Interviewer: The target is a methyltransferase FkbM domain-containing protein: MEKKLRALLLQSLGTEKYLSLVSRVYIGMIRRGMMKGKYPELFYLQELIKPGFVCIDVGANVGYYSTMLSKLCGTNGHVHAVEPVQLFQSVFNRNMKAFNCKNVTLHPVALGSDAASITMGTPIIDGVFRHGLTHVVEAGEDTTGMHTYSVNMCRPDDLFATLTRVDFMKCDVEGYEVFLMPHFTNLIARFKPLIQIEISSVSNRDNIMQLFEPFGYQPYKLEAKKLIKMTAAEAINYQNGDFYFMVG

The starting minibinder is: MSAGELGFFLIELGPRYVKHKSKKFNSALRKRAAKTPEQKEATKEYTEKELKENAEFFEYFNKVMESL

In silico complex, binder last:
Amino acid sequence: MEKKLRALLLQSLGTEKYLSLVSRVYIGMIRRGMMKGKYPELFYLQELIKPGFVCIDVGANVGYYSTMLSKLCGTNGHVHAVEPVQLFQSVFNRNMKAFNCKNVTLHPVALGSDAASITMGTPIIDGVFRHGLTHVVEAGEDTTGMHTYSVNMCRPDDLFATLTRVDFMKCDVEGYEVFLMPHFTNLIARFKPLIQIEISSVSNRDNIMQLFEPFGYQPYKLEAKKLIKMTAAEAINYQNGDFYFMVG
Amino acid sequence: MSAGELGFFLIELGPRYVKHKSKKFNSALRKRAAKTPEQKEATKEYTEKELKENAEFFEYFNKVMESL
């Protein structure tokens, strides 16, 4: 009884501290120019991001991209990070403080088609958080034995209404991109940012390319420290990294 | 598992944990966002693959954390 309660508490506290320690070490190494082989796309930002840029980091996680973007865009630039997962928000904020990133705004929300409050639930079974069973709680669902919390969903047009420039956008939302990017089309049409985006399936890659095509975007891959334009056939089969979309 | 191997895996587990937890959260958002039967069917297949991969990862992660 006491051992199970202690294990649950240690697991919860240990995970946040563990992630904070590891992410701080990795970011520190990255700032010293180490780990280029593991993070070539992160280091390639040095070729893309200029002082004064306004950047959006969708799916900011624990802050690997936001810390790099913060440094590169400088004191006259800004980073708008979006991250809905509370654990990641906590670690993100610790990393911003540790690396003195003063030009970063963390938006602790999900992005989507509507403004809503979403309830997330994680079942607790035999005193253990079942993180693999985390889901959106349905209306009328019995939440007995769950840890629940609320996440605000915002529309991109509302969240970013006051911006007067967006030069770069990173998007890594693990297969949610195809549902999310249609709600960025007003921002994209207005600012035409360079877009770095992870796209994980043939169907989703085709849909995203079709969505961006009317705005003049072309798909590129990063290869040997250069952006290489892809044909449509090459792009739908590309699985070795993020896509880079830019006008021209 | 040797102490060196455990240290290496602990360093590599952080980014993987972030990836898998993000995948789980976003699979829930995809399920919510899918409106048409076609979207629901496509989302179902993707979600089932992710559920298998996430279950395998979280079991592995729990084993490593318990060995600490």
């Amino acid at each position: 009884m006491e051992k199970k309660l202690r294990a649950l508490l240690l697991q919860s506290l240990g995970t946040e501290k563990y992630l904070s320690l590891v992410s701080r070490v990795y970011i520190g190494m990255i700032r010293r120019g180490m780990m280029k082989g593991k993070y070539p796309e992160l280091f390639y930002l040095q070729e893309l991001i200029k002082p004064g840029f306004v950047c959006i980091d969708v799916g900011a996680n624990v802050g690997y991209y936001s810390t790099m973007l913060s440094k590169l865009c400088g004191t006259n630039g800004h980073v708008h990070a979006v991250e809905p997962v509370q654990l990641f928000q906590s670690v993100f904020n610790r990393n911003m403080k540790a690396f003195n990133c003063k030009n970063v705004t963390l938006h602790p929300v999900a992005l989507g088609s509507d403004a809503a409050s979403i309830t997330m639930g994680t079942p607790i079974i035999d005193g253990v958080f079942r993180h693999g069973l985390t889901h959106v709680v349905e209306a009328g669902e019995d939440t007995t034995g769950m840890h629940t919390y609320s996440v605000n969903m915002c529309r991109p047009d509302d969240l970013f209404a006051t911006l007067t420039r967006v030069d770069f956008m990173k998007c890594d939302v693990e297969g949610y991109e195809v549902f999310l990017m249609p709600h960025f089309t007003n921002l994209i049409a207005r600012f035409k940012p360079l877009i770095q985006i992870e796209i994980s399936s043939v169907s989703n890659r085709d849909n995203i390319m079709q969505l961006f095509e009317p705005f003049g975007y072309q798909p590129y891959k990063l290869e040997a420290k250069k952006l290489i334009k892809m044909t449509a056939a090459e792009a739908i089969n590309y699985q070795n990294g993020d896509f880079y979309f830019m006008v021209g | 598992m040797s102490a060196g191997e455990l240290g290496f895996f602990l360093i590599e587990l952080g980014p993987r944990y972030v990836k898998h937890k993000s995948k789980k959260f976003n699979s829930a958002l995809r399920k919510r966002a899918a409106k048409t039967p076609e979207q629901k069917e496509a989302t179902k297949e993707y979600t089932e693959k992710e559920l298998k991969e996430n279950a395998e990862f979280f079991e592995y992660f729990n084993k490593v954390m318990e060995s600490l």

Designer: All structures and outcomes here come from computation, not measurement.

Interviewer: Would K21R be predicted to mature affinity?

Designer: Yes, and it becomes the current lead. Lys21, in the binder's first helix, lies against target Leu87 and Phe88. Arginine keeps Phe88 and trades Leu87 for target His131, where a new hydrogen bond probably explains the gain.

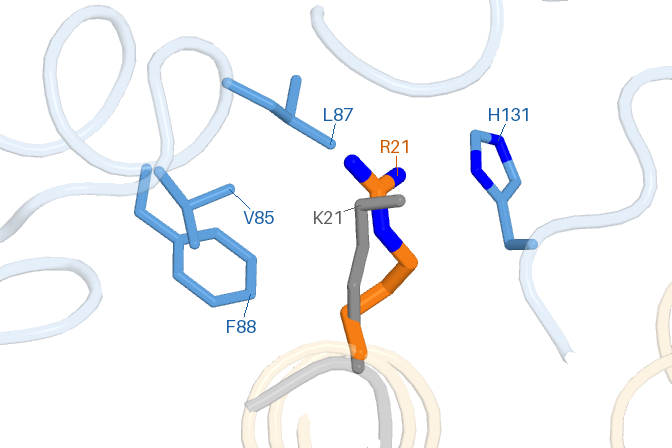
K21R, with the old side chain gray, the new one orange, and target Leu87, Phe88 and His131 blue. The close-ups each come from a single predicted structure, whose polar contacts are dashed; the description keeps to bonds found in a majority of the models.

Interviewer: Is predicted binding worse or better with P15I, K19H, S22M and Q39V together?

Designer: Far worse. In the current lead, Pro15 touches target Tyr26, Lys19 pairs with target Glu174, Ser22 grazes the surface, and Gln39 meets target Phe179. The variant cannot be placed reliably, so no single substitution takes the blame.

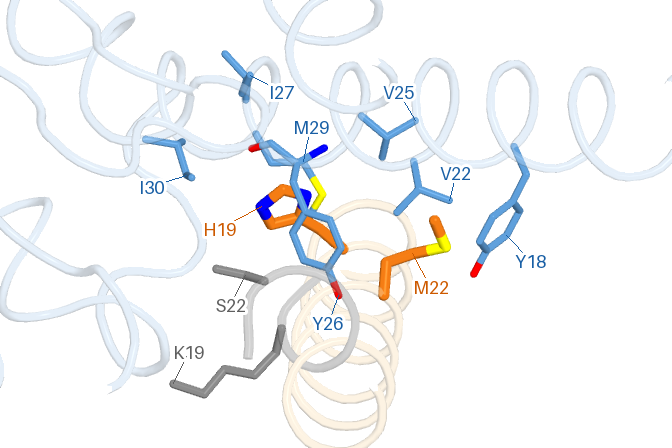
S22M and K19H overlaid on the earlier pose, with target Tyr18, Val22 and Tyr26.

Interviewer: Is P15I alone modelled as tighter or looser than the current lead?

Designer: Tighter, and it is kept. Proline touches target Tyr26, while isoleucine also reaches Tyr39 and Tyr64. A branched hydrophobic side chain seems to fill this aromatic patch better, and may suit the first helix too. Binder Phe8 also gains contact with target Met29 and Met35.

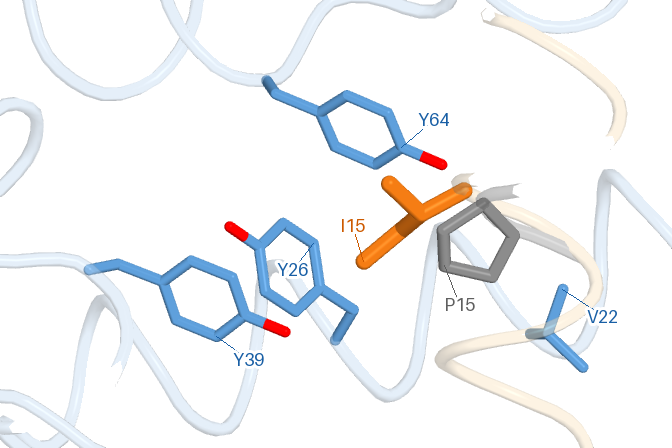
P15I with target Tyr26, Tyr39 and Tyr64.

Interviewer: Would Y17N, R21Y, N26K and Q39Y together be expected to mature affinity?

Designer: No, predicted affinity erodes sharply, with no dependable placement. The set replaces Tyr17 against target Thr15 and Leu19, Gln39 against target Phe179, and Arg21 and Asn26, which hydrogen-bond to target His131 and the Val173 backbone respectively. Their effects cannot be separated.

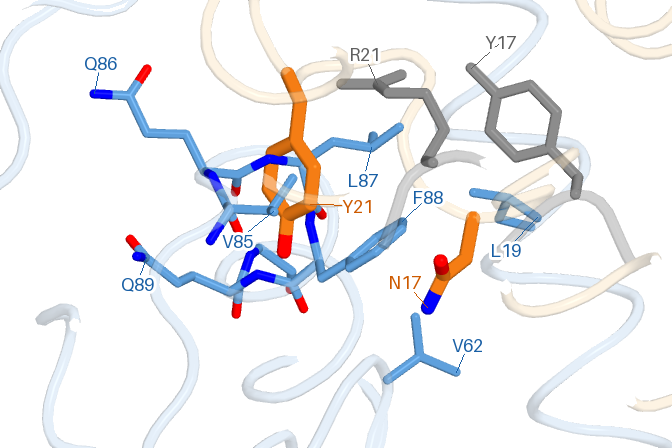
R21Y and Y17N overlaid on the earlier pose, with target Leu19, Leu87 and Phe88.

Interviewer: Is computed binding worse or better with L13E, F25P, F58L and F61I?

Designer: Far worse, and the binding mode is uncertain. Binder Phe25 normally nestles among target Pro84, Val85, Met120 and Val151. Proline could empty that pocket and disturb the helix. But the binder also loses Phe58, against target His131 and Gly132, and Leu13 and Phe61, near target Tyr18, so the cause stays open.

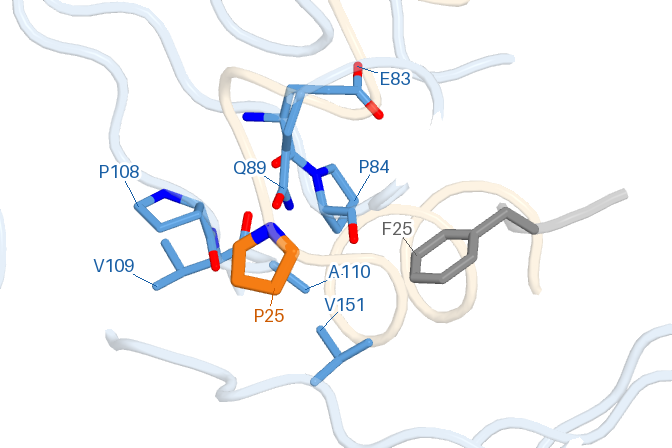
F25P overlaid on the earlier pose, with target Pro84, Ala110 and Val151.

Interviewer: Is the L29I variant predicted to be tighter or looser?

Designer: Neither; it roughly matches the current lead, so leucine stays. Both isomers reach target Tyr176 from the first helix. Isoleucine adds target Met153 without evident benefit.

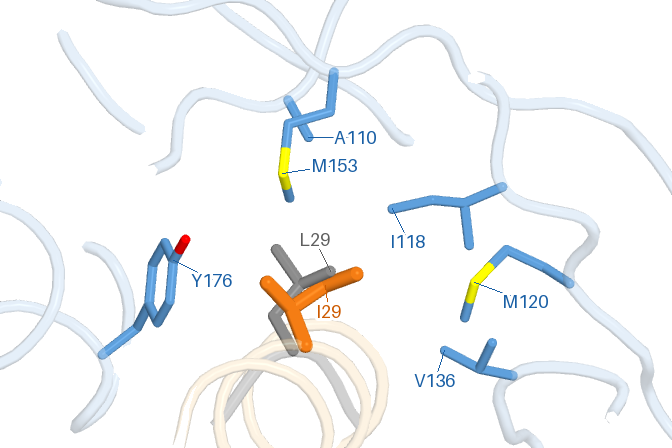
L29I with target Met153 and Tyr176.

Interviewer: Would L10H count as affinity-maturing in the predictions?

Designer: No, computed affinity falls steeply. Binder Leu10, in the first helix, rests on target Tyr18 and hydrogen-bonds to it through the backbone. Histidine yields no trustworthy complex, perhaps because its polar ring fits poorly there.

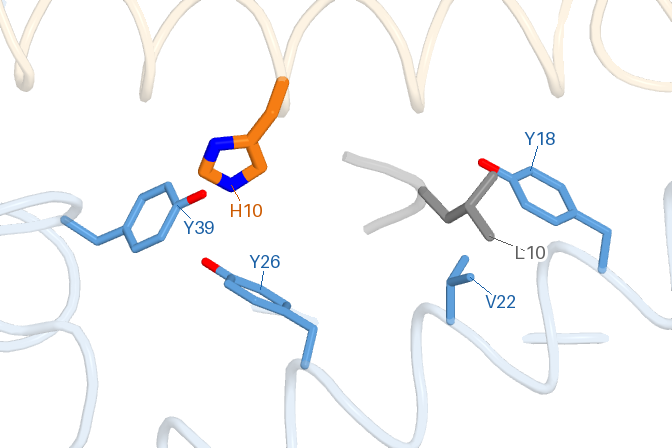
L10H overlaid on the earlier pose, with target Tyr18 and Val22.

Interviewer: And is modelled binding worse or better with L10N?

Designer: Worse. Asparagine retains both interactions with target Tyr18, but binder Lys19 loses its salt bridge to target Glu198, and binder Arg21 its hydrogen bond to target His131. Both rounds suggest that position 10 prefers a hydrophobic side chain.

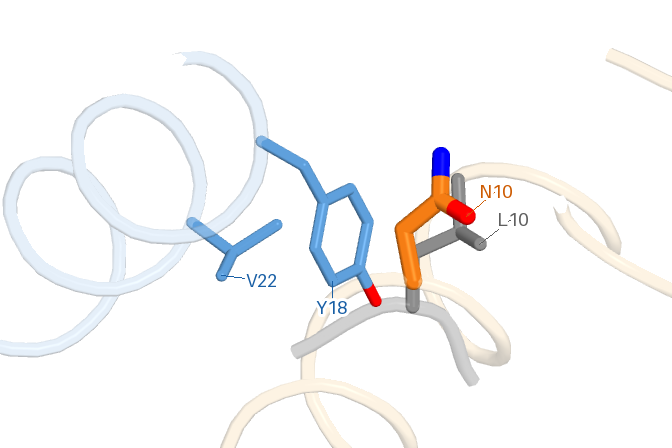
L10N with target Tyr18 and Val22.

Interviewer: Do K23R, N26Y, Y46Q and N54D together give a tighter or looser predicted binder?

Designer: Tighter, and all four carry forward. Binder Tyr26 gives up asparagine's hydrogen bond to the target Val173 backbone, still touches Val173 and Tyr176, and adds Pro84 and Glu174. Arg23 lies against target Glu174, as lysine does. In the second helix, position 46 only skims the target and position 54 makes no lasting contact, before or after. This round cannot assign the credit.

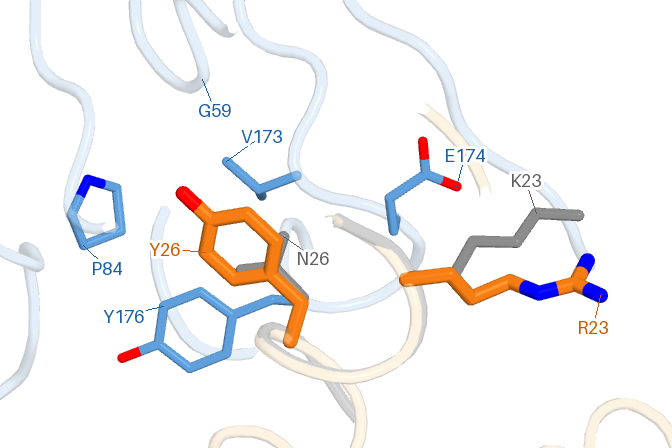
N26Y and K23R with target Pro84, Val173, Glu174 and Tyr176.

Interviewer: Would T43V be expected to mature affinity?

Designer: No, it erodes predicted affinity. Threonine, in the second helix, only brushes target Phe179, and valine makes firmer contact. However, binder Leu10, Ile15 and Val18 lose target Tyr18, Tyr64 and Asn61 respectively, which may outweigh the local gain.

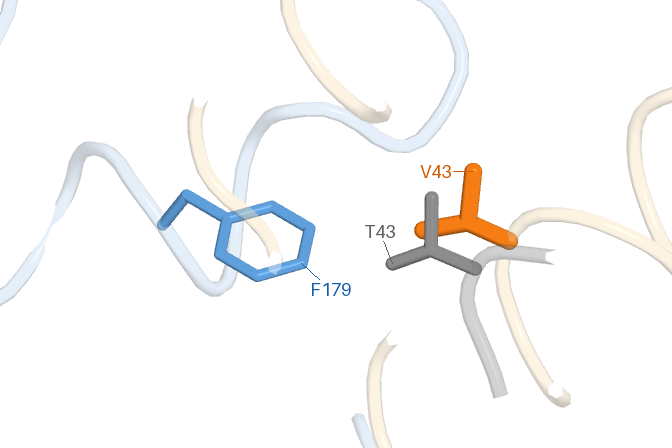
T43V with target Phe179.

Interviewer: Is predicted binding worse or better with F8K?

Designer: Worse. Phe8, early in the first helix, leans on target Met35 and Lys38, whereas lysine finds no stable partner. Losing the ring probably costs nonpolar contact, and target Lys38 may repel the new charge.

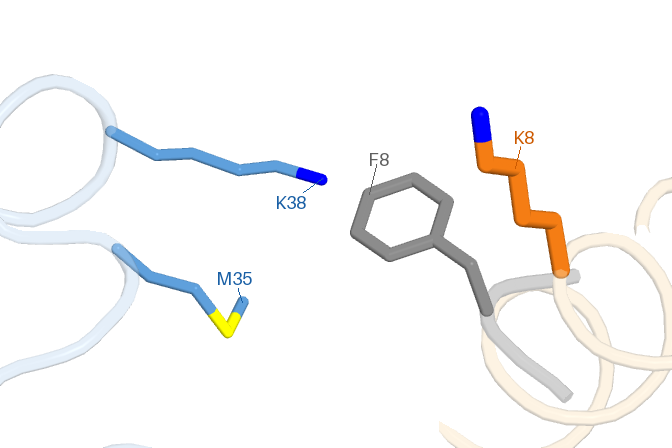
F8K with target Met35 and Lys38.

Interviewer: Is F61Y modelled as tighter or looser?

Designer: Looser. Phe61 reaches target Tyr18 from the second helix, and tyrosine fails to hold that contact. The added hydroxyl may be hard to accommodate.

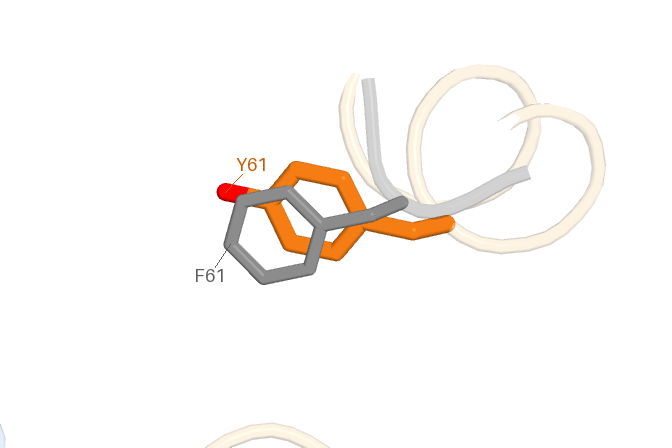
F61Y with the old binder overlaid on the new pose and no target residue close enough to draw.

Interviewer: Would V18L be predicted to mature affinity?

Designer: No, computed affinity drops. Val18, in the first helix, fits among target Leu19, Asn61, Val62 and Phe88. Leucine loses Asn61, and neighbouring binder Lys19 loses its bridge to target Glu198. The site appears to suit the smaller side chain.

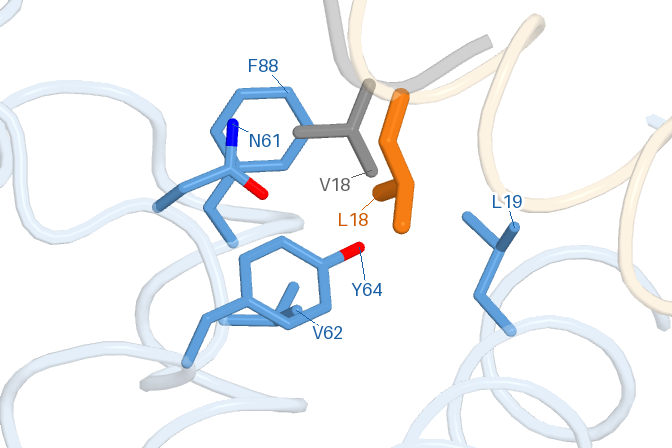
V18L with target Leu19, Asn61, Val62 and Phe88.

Interviewer: Is computed binding worse or better with V64W?

Designer: Worse. Neither residue steadily touches the target from this second-helix position. Binder Ile15 and Val18 lose some contacts, but nothing local explains why.

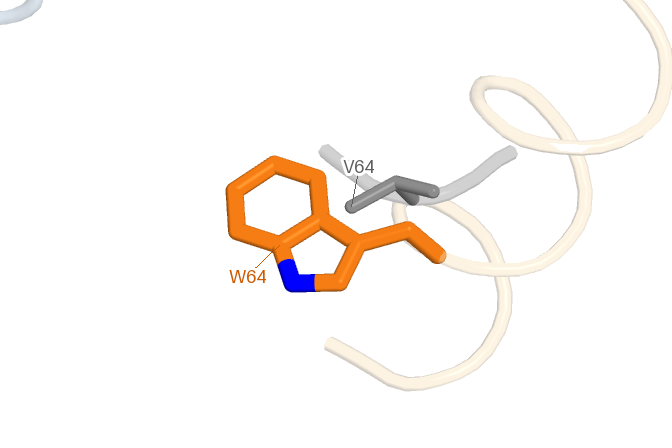
V64W, with no target residue close enough to draw.

Interviewer: Is L68F expected to bind more tightly or more loosely?

Designer: More loosely. The binder's terminal leucine grazes target Arg6, and phenylalanine has no persistent contact. Binder Lys19 loses its bridge to target Glu198, though the link to so distant a substitution is unclear.

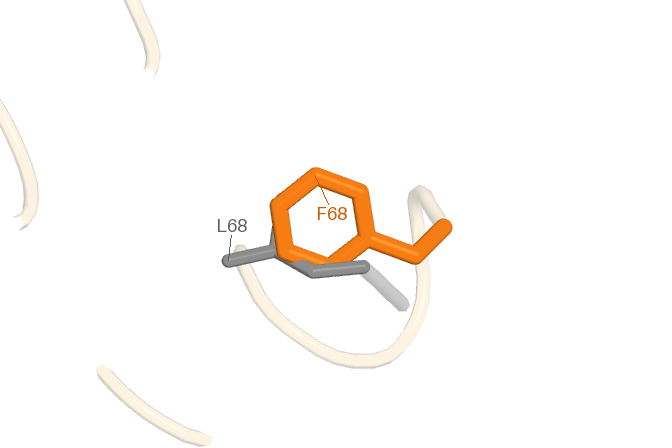
L68F with the old binder overlaid on the new pose and no target residue within drawing range.

Interviewer: Would I15E be affinity-maturing in the predictions?

Designer: No, it erodes modelled affinity. Glutamate keeps target Tyr26, forms a salt bridge with Lys38 and hydrogen-bonds to Tyr39, but gives up isoleucine's packing against Tyr39 and Tyr64. The polar bonds apparently do not repay the lost packing and the cost of stripping water from a charge.

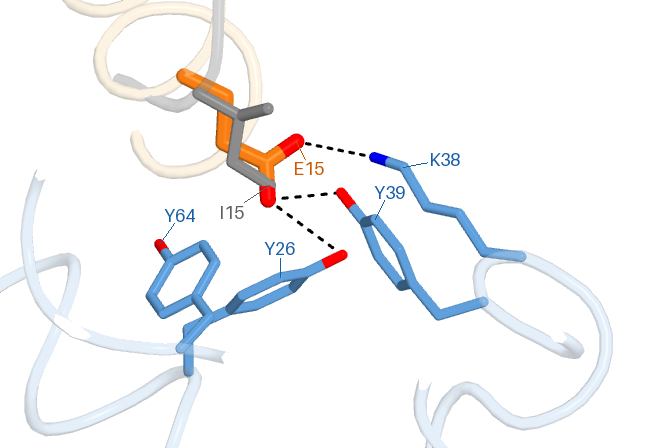
I15E with target Tyr26, Lys38, Tyr39 and Tyr64.

Interviewer: Is predicted binding worse or better with Y26N?

Designer: Neither; it is about unchanged, so tyrosine stays. Asparagine recovers its hydrogen bond to the target Val173 backbone and relinquishes Pro84 and Glu174. The two arrangements seem comparable, which suggests that N26Y alone does not explain the earlier joint gain.

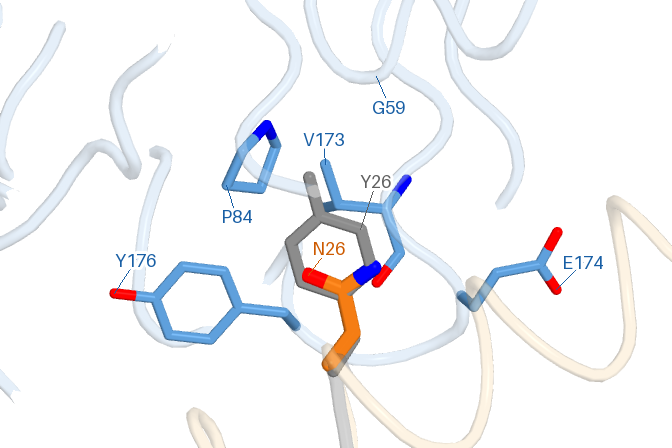
Y26N with target Pro84, Val173, Glu174 and Tyr176.

Interviewer: Which design comes out best overall?

Designer: The one carrying P15I, K21R, K23R, N26Y, Y46Q and N54D. It is predicted to bind far better than the start, with a confidently modelled interface: MSAGELGFFLIELGIRYVKHRSRKFYSALRKRAAKTPEQKEATKEQTEKELKEDAEFFEYFNKVMESL

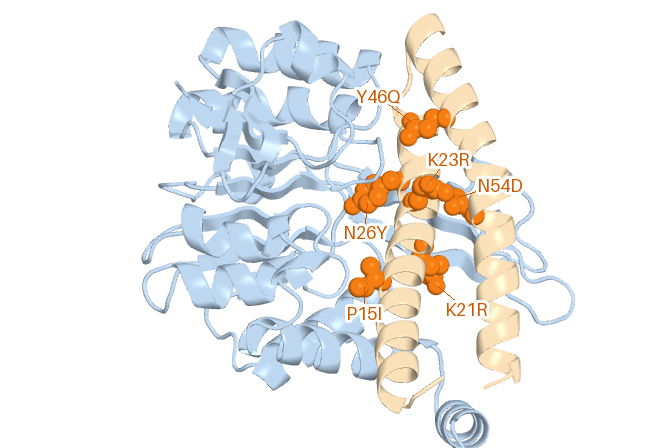
The final complex, with the target pale blue, the binder pale orange, and side chains that differ from the start as orange spheres.

Interviewer: What does this target want from a binder?

Designer: The predictions favor a long first helix with well-fitted hydrophobic side chains. Single substitutions support isoleucine at 15 among target Tyr26, Tyr39 and Tyr64, phenylalanine at 8 by target Met35, leucine at 10 on target Tyr18, and compact valine at 18. They also support arginine at 21, bonding to target His131, and phenylalanine at 61 in the second helix.

The modelled interface further uses binder Phe25 in a hydrophobic pocket, Lys19 against target Glu174 and Glu198, Arg30 on the target Glu174 backbone, and Arg32 against target Asp114, though none is tested alone. Position 26 accepts tyrosine or asparagine, and 29 leucine or isoleucine.

The predictions disfavor lysine at 8, polar residues at 10, glutamate at 15, extra bulk at 18, valine at 43 and a hydroxyl at 61. Large aromatics at 64 and 68 also fare poorly, even though those positions hardly meet the target.